# Shaping a minibinder against a rust fungus protein

We start with a 63-residue minibinder that rests its first helix, a loop and several strands against our target, a peptidase A2 domain-containing protein from Austropuccinia psidii.

Target sequence: MAYIHGTAIKLTVCIENAQQSLIIDSGSHFSIVAKYYLNKHFPNREKKLFPTKKKKFKSALGKMKSIGTIIKDIIIPHRKGNIRLEPEFVVLDDAHIQEFLLGTDYQRMYGIDIFSSKHRNITIGTNKENKFSLDIYQMSTHDPLED

Starting binder: MNYRFDHLAMRRAVARELGVDEDDVLIGVSYYDPRTGNFYAKVMDQDGNVYNMRLPRSVVEEV

Predicted complex (target, then binder):
């Protein structure tokens, strides 16, 4: 399911058998997640990070440091079959709470396009034969993944 | 047939093919295509082109 929560466009996805929200953000080049959020939802994953050269991120989120990367198998349920993604997220060492965010790096990789002029939808896929369409719904004022 | 990708080996193989640093490799999904009998990774090159790259068998571990 694709939905709007506030100003954010999100996908309901499955990661490690847990329902999660994936932010689709056109304002970020890199796909990111905060260390705090990762540890809260997937404990003990800090030992599984891939090492990377030190990268500093200066964005609308402020000054942030990468502590490594993590690859997640992400399943998006769809009527025509499950859509499997394997994005590599940069893990940020910051107190800022950042959910899994898919930046333009992986949006381009997966052929993700957002259409708002007729039917608001998201398409995923780089060719017409494997293109999946998800309608975008307006959610309530509460994020369904907030408990 | 059961298999598993060695991600570090796969990253190295992709980096070599594209002529880029391993840290600059972007891999979107990896899979087996029974039609061709080959393993592939969806990758992005330096020009931003996305395509399915055939992987060497050395990056795959049989289970």
């Amino acid at each position: 399911m694709a939905y709007i929560h506030g100003t954010a466009i999100k996908l309901t996805v499955c990661i490690e058998n847990a329902q999660q929200s994936l932010i689709i953000d056109s304002g970020s080049h890199f796909s990111i997640v905060a260390k705090y959020y990762l540890n809260k939802h997937f404990p003990n994953r800090e030992k599984k990070l891939f090492p990377t050269k030190k990268k500093k991120f200066k964005s609308a989120l402020g000054k942030m440091k990468s502590i490594g990367t993590i690859i997640k198998d992400i399943i998006i349920p769809h009527r025509k079959g499950n859509i499997r993604l394997e994005p590599e997220f940069v893990v940020l060492d910051d107190a800022h709470i950042q959910e899994f965010l898919l930046g333009t790096d992986y949006q381009r990789m997966y052929g993700i396009d957002i259409f708002s002029s007729k039917h608001r939808n998201i398409t995923i896929g780089t060719n017409k034969e494997n293109k999946f369409s998800l309608d975008i719904y307006q959610m309530s004022t509460h994020d369904p993944l907030e408990d | 047939m059961n298999y598993r990708f060695d991600h570090l080996a796969m990253r190295r193989a992709v980096a070599r093919e594209l002529g880029v640093d391993e840290d600059d490799v972007l891999i979107g999904v990896s899979y087996y295509d029974p039609r061709t009998g080959n393993f592939y990774a969806k990758v992005m090159d330096q020009d931003g082109n996305v395509y399915n790259m055939r992987l060497p068998r050395s990056v795959v571990e049989e289970v």

On the binder's helix, H7 and L8 lie against target F50, while R11 pairs with target E88. The binder's second strand hydrogen-bonds to target R84 and E86, and its L26, K42, M44 and V50 gather around M109 on a target helix.

Nothing here is measured: the structures are computed, and each change in binding is a model's assessment of the interface.

## 1. K42I

We begin on the binder's third strand with K42I, and predicted affinity falls sharply. Lysine rests against target M109, whereas with isoleucine the model cannot place the binder reliably. That contact alone does not explain so large a drop, and we keep the starting design.

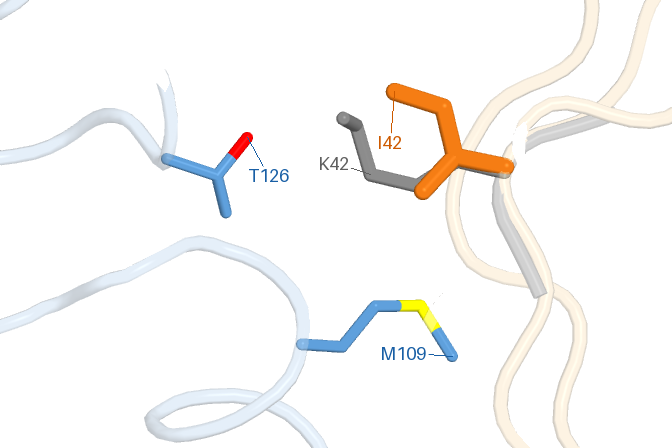
K42I, with the old side chain in gray, the new one in orange, and target M109 and T126 in blue. Each close-up shows one of several predicted models, with close polar atoms joined by dashes; the discussion ignores those that don't recur across predictions.

## 2. S30K

S30K, on the second strand, is predicted to strengthen binding. Serine hydrogen-bonds through its backbone to target R84 and E86. Lysine keeps the bond to E86 and adds a salt bridge with it, the likely source of the gain. Elsewhere, binder G28 loses its hydrogen bonds, while H7 gains contact with target E88 and L8 with target P51. This variant becomes the parent sequence, the best so far, on which we build.

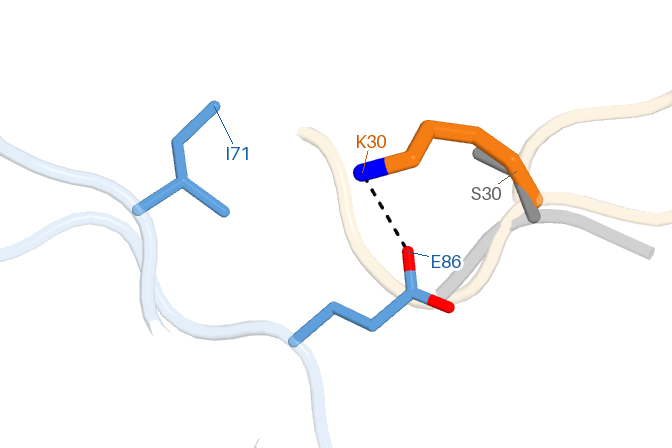
S30K beside target I71 and E86.

## 3. M44K

For M44K, on the third strand, the predicted effect is strongly negative. Methionine lies against target R108 and M109. Lysine instead brings a positive charge near that arginine, probably trading packing for repulsion.

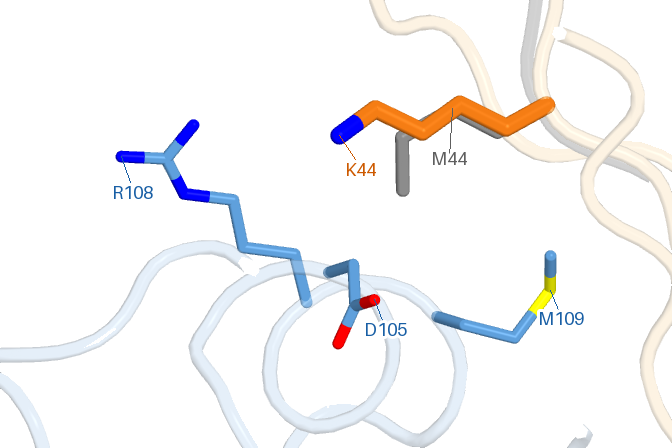
M44K with target D105, R108 and M109.

## 4. V29N

Back on the second strand we have V29N, and predicted affinity rises sharply. Valine simply leans on target E86. Asparagine keeps that contact, hydrogen-bonds to the target backbone at R84 and E86, and both touches and hydrogen-bonds to target Y110, which binder K42 now reaches too. An amide can donate and accept hydrogen bonds, which seems to suit these exposed polar groups. The parent sequence now carries V29N and S30K.

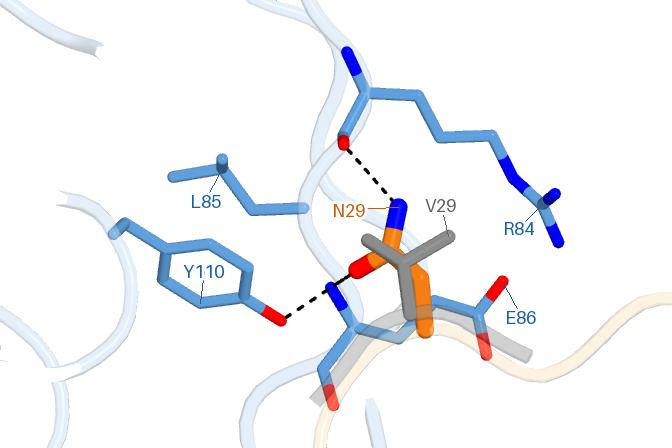
V29N near target R84, L85, E86 and Y110.

## 5. H7E

The helix mutation H7E is predicted to weaken binding greatly. Histidine sits against target F50, I71 and E88 and hydrogen-bonds to E88. Glutamate leaves no dependable binding arrangement, plausibly because it sets one negative charge against another.

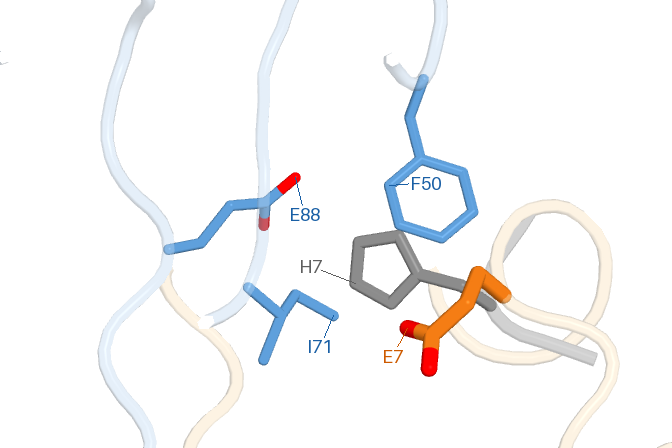
H7E overlaid on the parent sequence's pose, with target F50, I71 and E88.

## 6. L26E

With L26E, in the binder's loop, predicted affinity decreases steeply. Leucine nestles against target D105, Y106 and M109; with glutamate, the binder's placement becomes uncertain. A carboxylate is probably unwelcome between hydrophobic side chains and an aspartate.

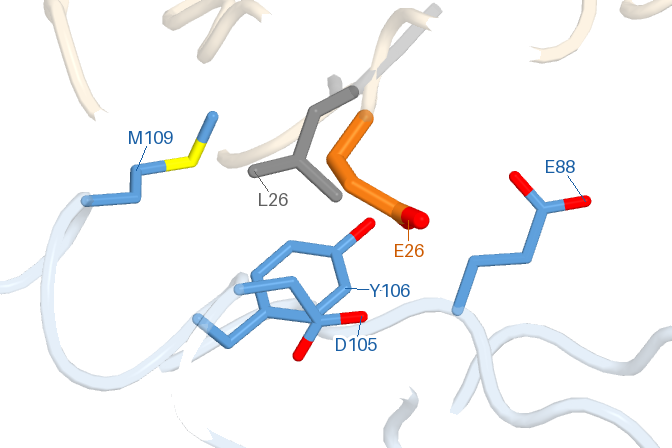
L26E laid onto the parent sequence's pose, near target D105, Y106 and M109.

## 7. L26F

At the same position, L26F has a negative predicted effect. The ring keeps target D105 but meets target H29 and F30 in place of Y106 and M109, while binder M44 also picks up D105. Being hydrophobic is apparently not enough, and the ring may be too large for leucine's niche.

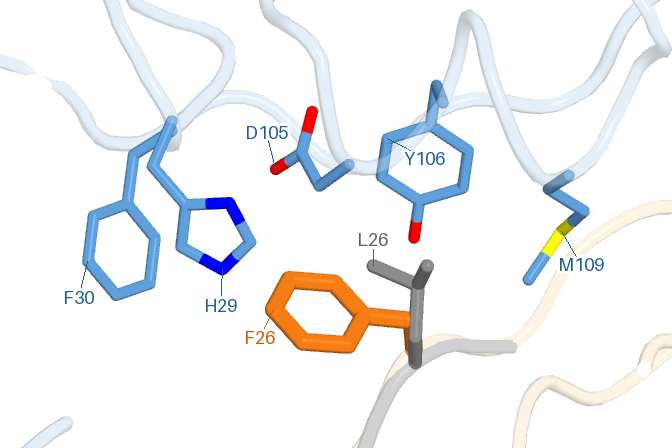
L26F among target H29, F30, D105, Y106 and M109.

## 8. I27E

One step along the loop, I27E makes predicted affinity fall a long way. Isoleucine hydrogen-bonds to target Y106 through its backbone, and the variant has no convincing docked position. Glutamate could offer the same backbone bond, so the cause may be repulsion from nearby target E86 and E88, or a change in loop shape.

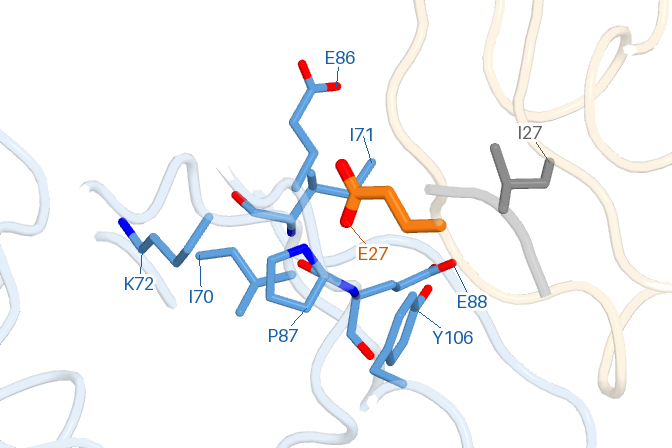
I27E superimposed on the parent sequence's pose, with target residues including I71, E86, E88 and Y106.

## 9. L26I

L26I leaves predicted affinity essentially unchanged. Like leucine, isoleucine touches target D105, Y106 and M109, suggesting that a similar aliphatic side chain serves equally well. Binder R11 adds a hydrogen bond to target T69 without evident benefit, and the parent sequence keeps leucine.

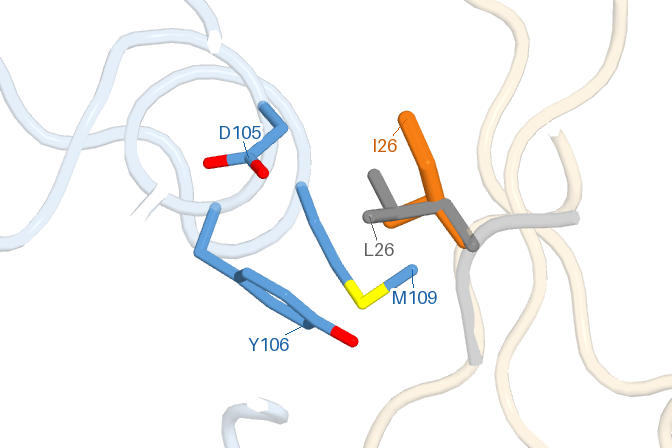
L26I beside target D105, Y106 and M109.

## 10. G28R

Next is G28R on the second strand, with a large negative predicted effect. Glycine only grazes target E86, Y106, M109 and Y110. With arginine the model settles on no reliable complex, perhaps because there is no room for a long side chain.

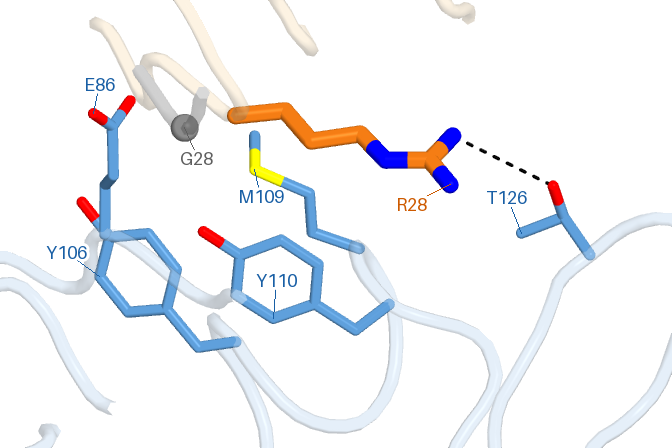
G28R with target E86, Y106, M109 and Y110.

## 11. I27H

Returning to the loop, I27H is predicted to weaken binding. Histidine retains the backbone bond to target Y106, touches target I71 and hydrogen-bonds to target E88. But binder H7 stops packing against E88, and binder N29 loses its bond to the backbone of target E86. The new contacts seem to cost the neighbors more than they return.

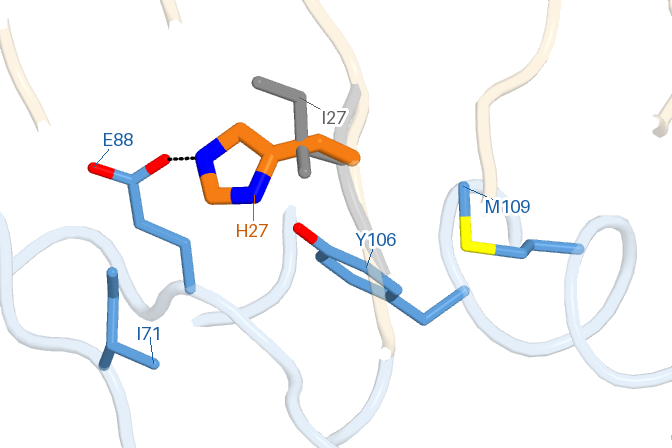
I27H near target I71, E88, Y106 and M109.

## 12. K30G

With K30G on the second strand, predicted affinity decreases drastically. Both the salt bridge and the backbone hydrogen bond to target E86 disappear, leaving only a glancing contact. Glycine's flexibility may also loosen the strand.

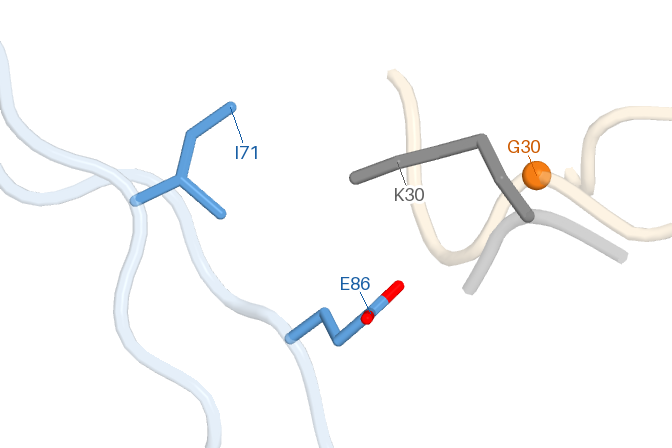
K30G with target I71 and E86.

## 13. K30N

Predicted affinity also falls with K30N, though less than with glycine. Asparagine preserves the backbone bond to target E86 but cannot form the salt bridge, and binder N29 loses its bond to that residue's backbone. Serine, glycine and asparagine all trail lysine, which points to the value of its charge.

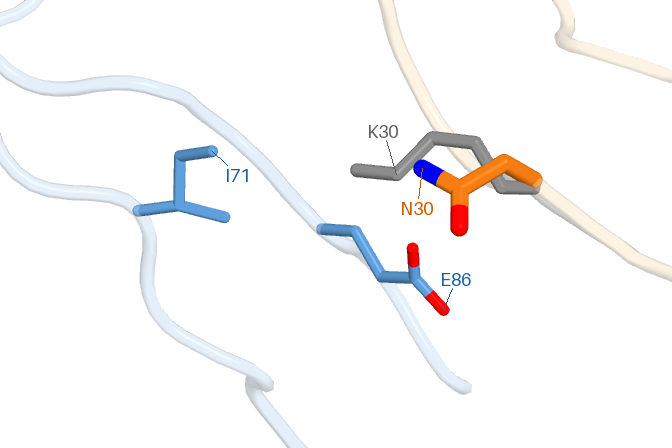
K30N alongside target I71 and E86.

## 14. K42L

On the third strand, K42L has a roughly neutral predicted effect. Leucine lies against target M109 and Y110 just as lysine does, so the charge looks dispensable. Isoleucine's earlier result might reflect its branching near the backbone, although that mutation is made in a different parent sequence. We retain lysine.

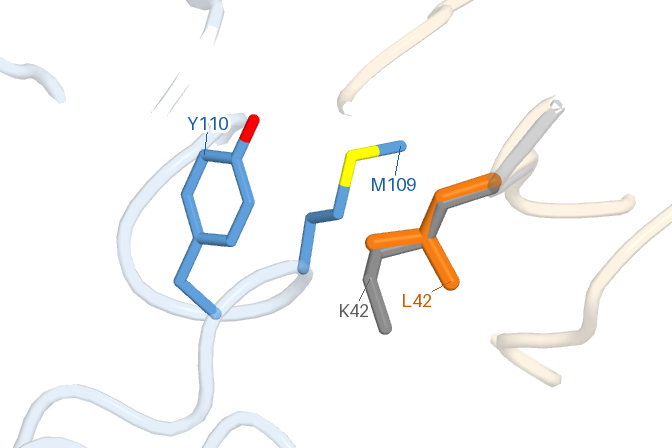
K42L beside target M109 and Y110.

## 15. G48S

G48S, on the fourth strand, leaves predicted affinity about level. Glycine just brushes target R108, and serine finds no lasting partner on the target. The position appears peripheral, and glycine stays.

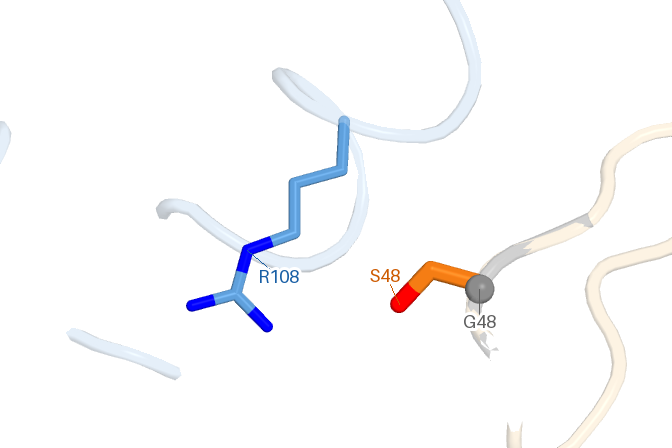
G48S with target R108.

## 16. M44Y

When the third strand carries M44Y, predicted affinity decreases. Tyrosine meets target R108 and M109 as methionine does, so the contacts do not explain the loss. A flexible chain may simply fit better than a rigid ring.

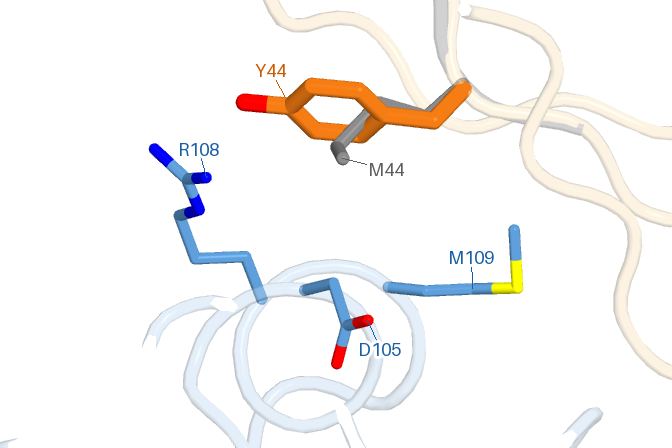
M44Y near target D105, R108 and M109.

## 17. N29R

N29R, on the second strand, is predicted to weaken binding severely. Arginine still touches target E86, and its backbone bonds to target Y110, but asparagine's hydrogen bonds to the target backbone at R84 and E86 are gone. As with valine, their absence seems costly, even with a positive charge beside a glutamate.

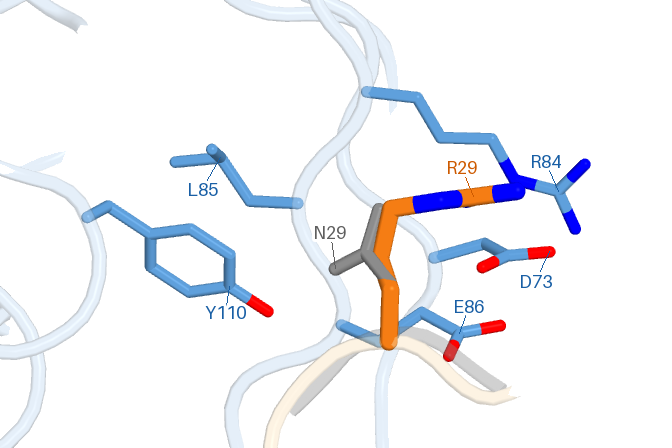
N29R among target D73, R84, L85, E86 and Y110.

## 18. R11L

On the helix, R11L has a strongly negative predicted effect. Arginine forms a salt bridge with target E88 and hydrogen-bonds to the backbone of target P51. Leucine's side chain can do neither, and the binder has no well-defined placement, suggesting that arginine anchors the helix.

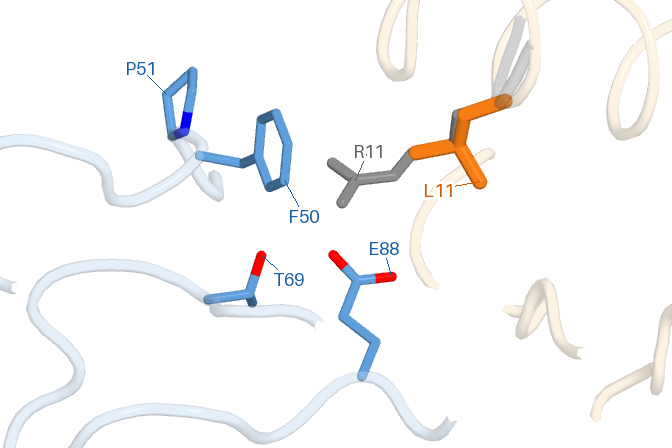
R11L overlaid on the parent sequence's pose, with target F50, P51, T69 and E88.

## What this target wants

The best design carries V29N and S30K, and its predicted affinity is far higher than at the start, with a confidently modelled interface.

Final binder: MNYRFDHLAMRRAVARELGVDEDDVLIGNKYYDPRTGNFYAKVMDQDGNVYNMRLPRSVVEEV

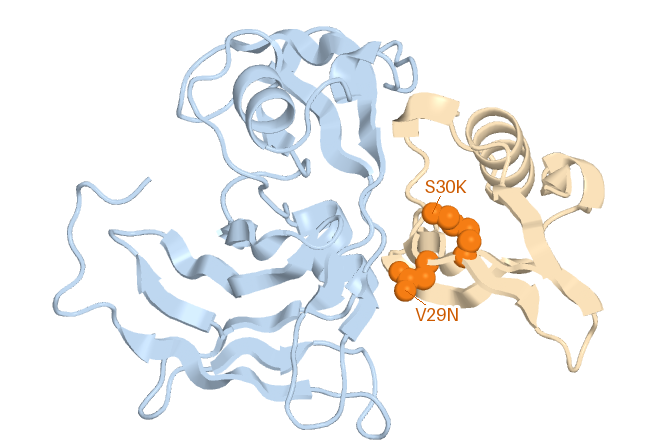
The final complex, with the target in pale blue, the binder in pale orange, and the V29N and S30K side chains as orange spheres.

The predictions favor a binder that complements the target's polar stretch from R84 to E88. That means asparagine at binder position 29 to bond with the target backbone, lysine at 30 for target E86, and H7 and R11 for target E88, with H7 and L8 also covering target F50.

Around target M109, they favor moderately sized nonpolar surfaces on the binder: leucine or isoleucine at 26, methionine at 44, and leucine or lysine's long chain at 42. Isoleucine at 27 and glycine at 28 fare better than the replacements tried.

They disfavor glutamate at binder positions 7, 26 and 27, lysine at 44 beside target R108, aromatic rings at 26 and 44, arginine at 28 and 29, and, at least in the starting design, isoleucine at 42. Extra contacts are not expected to help when they displace the ones that hold the helix and strand against the target.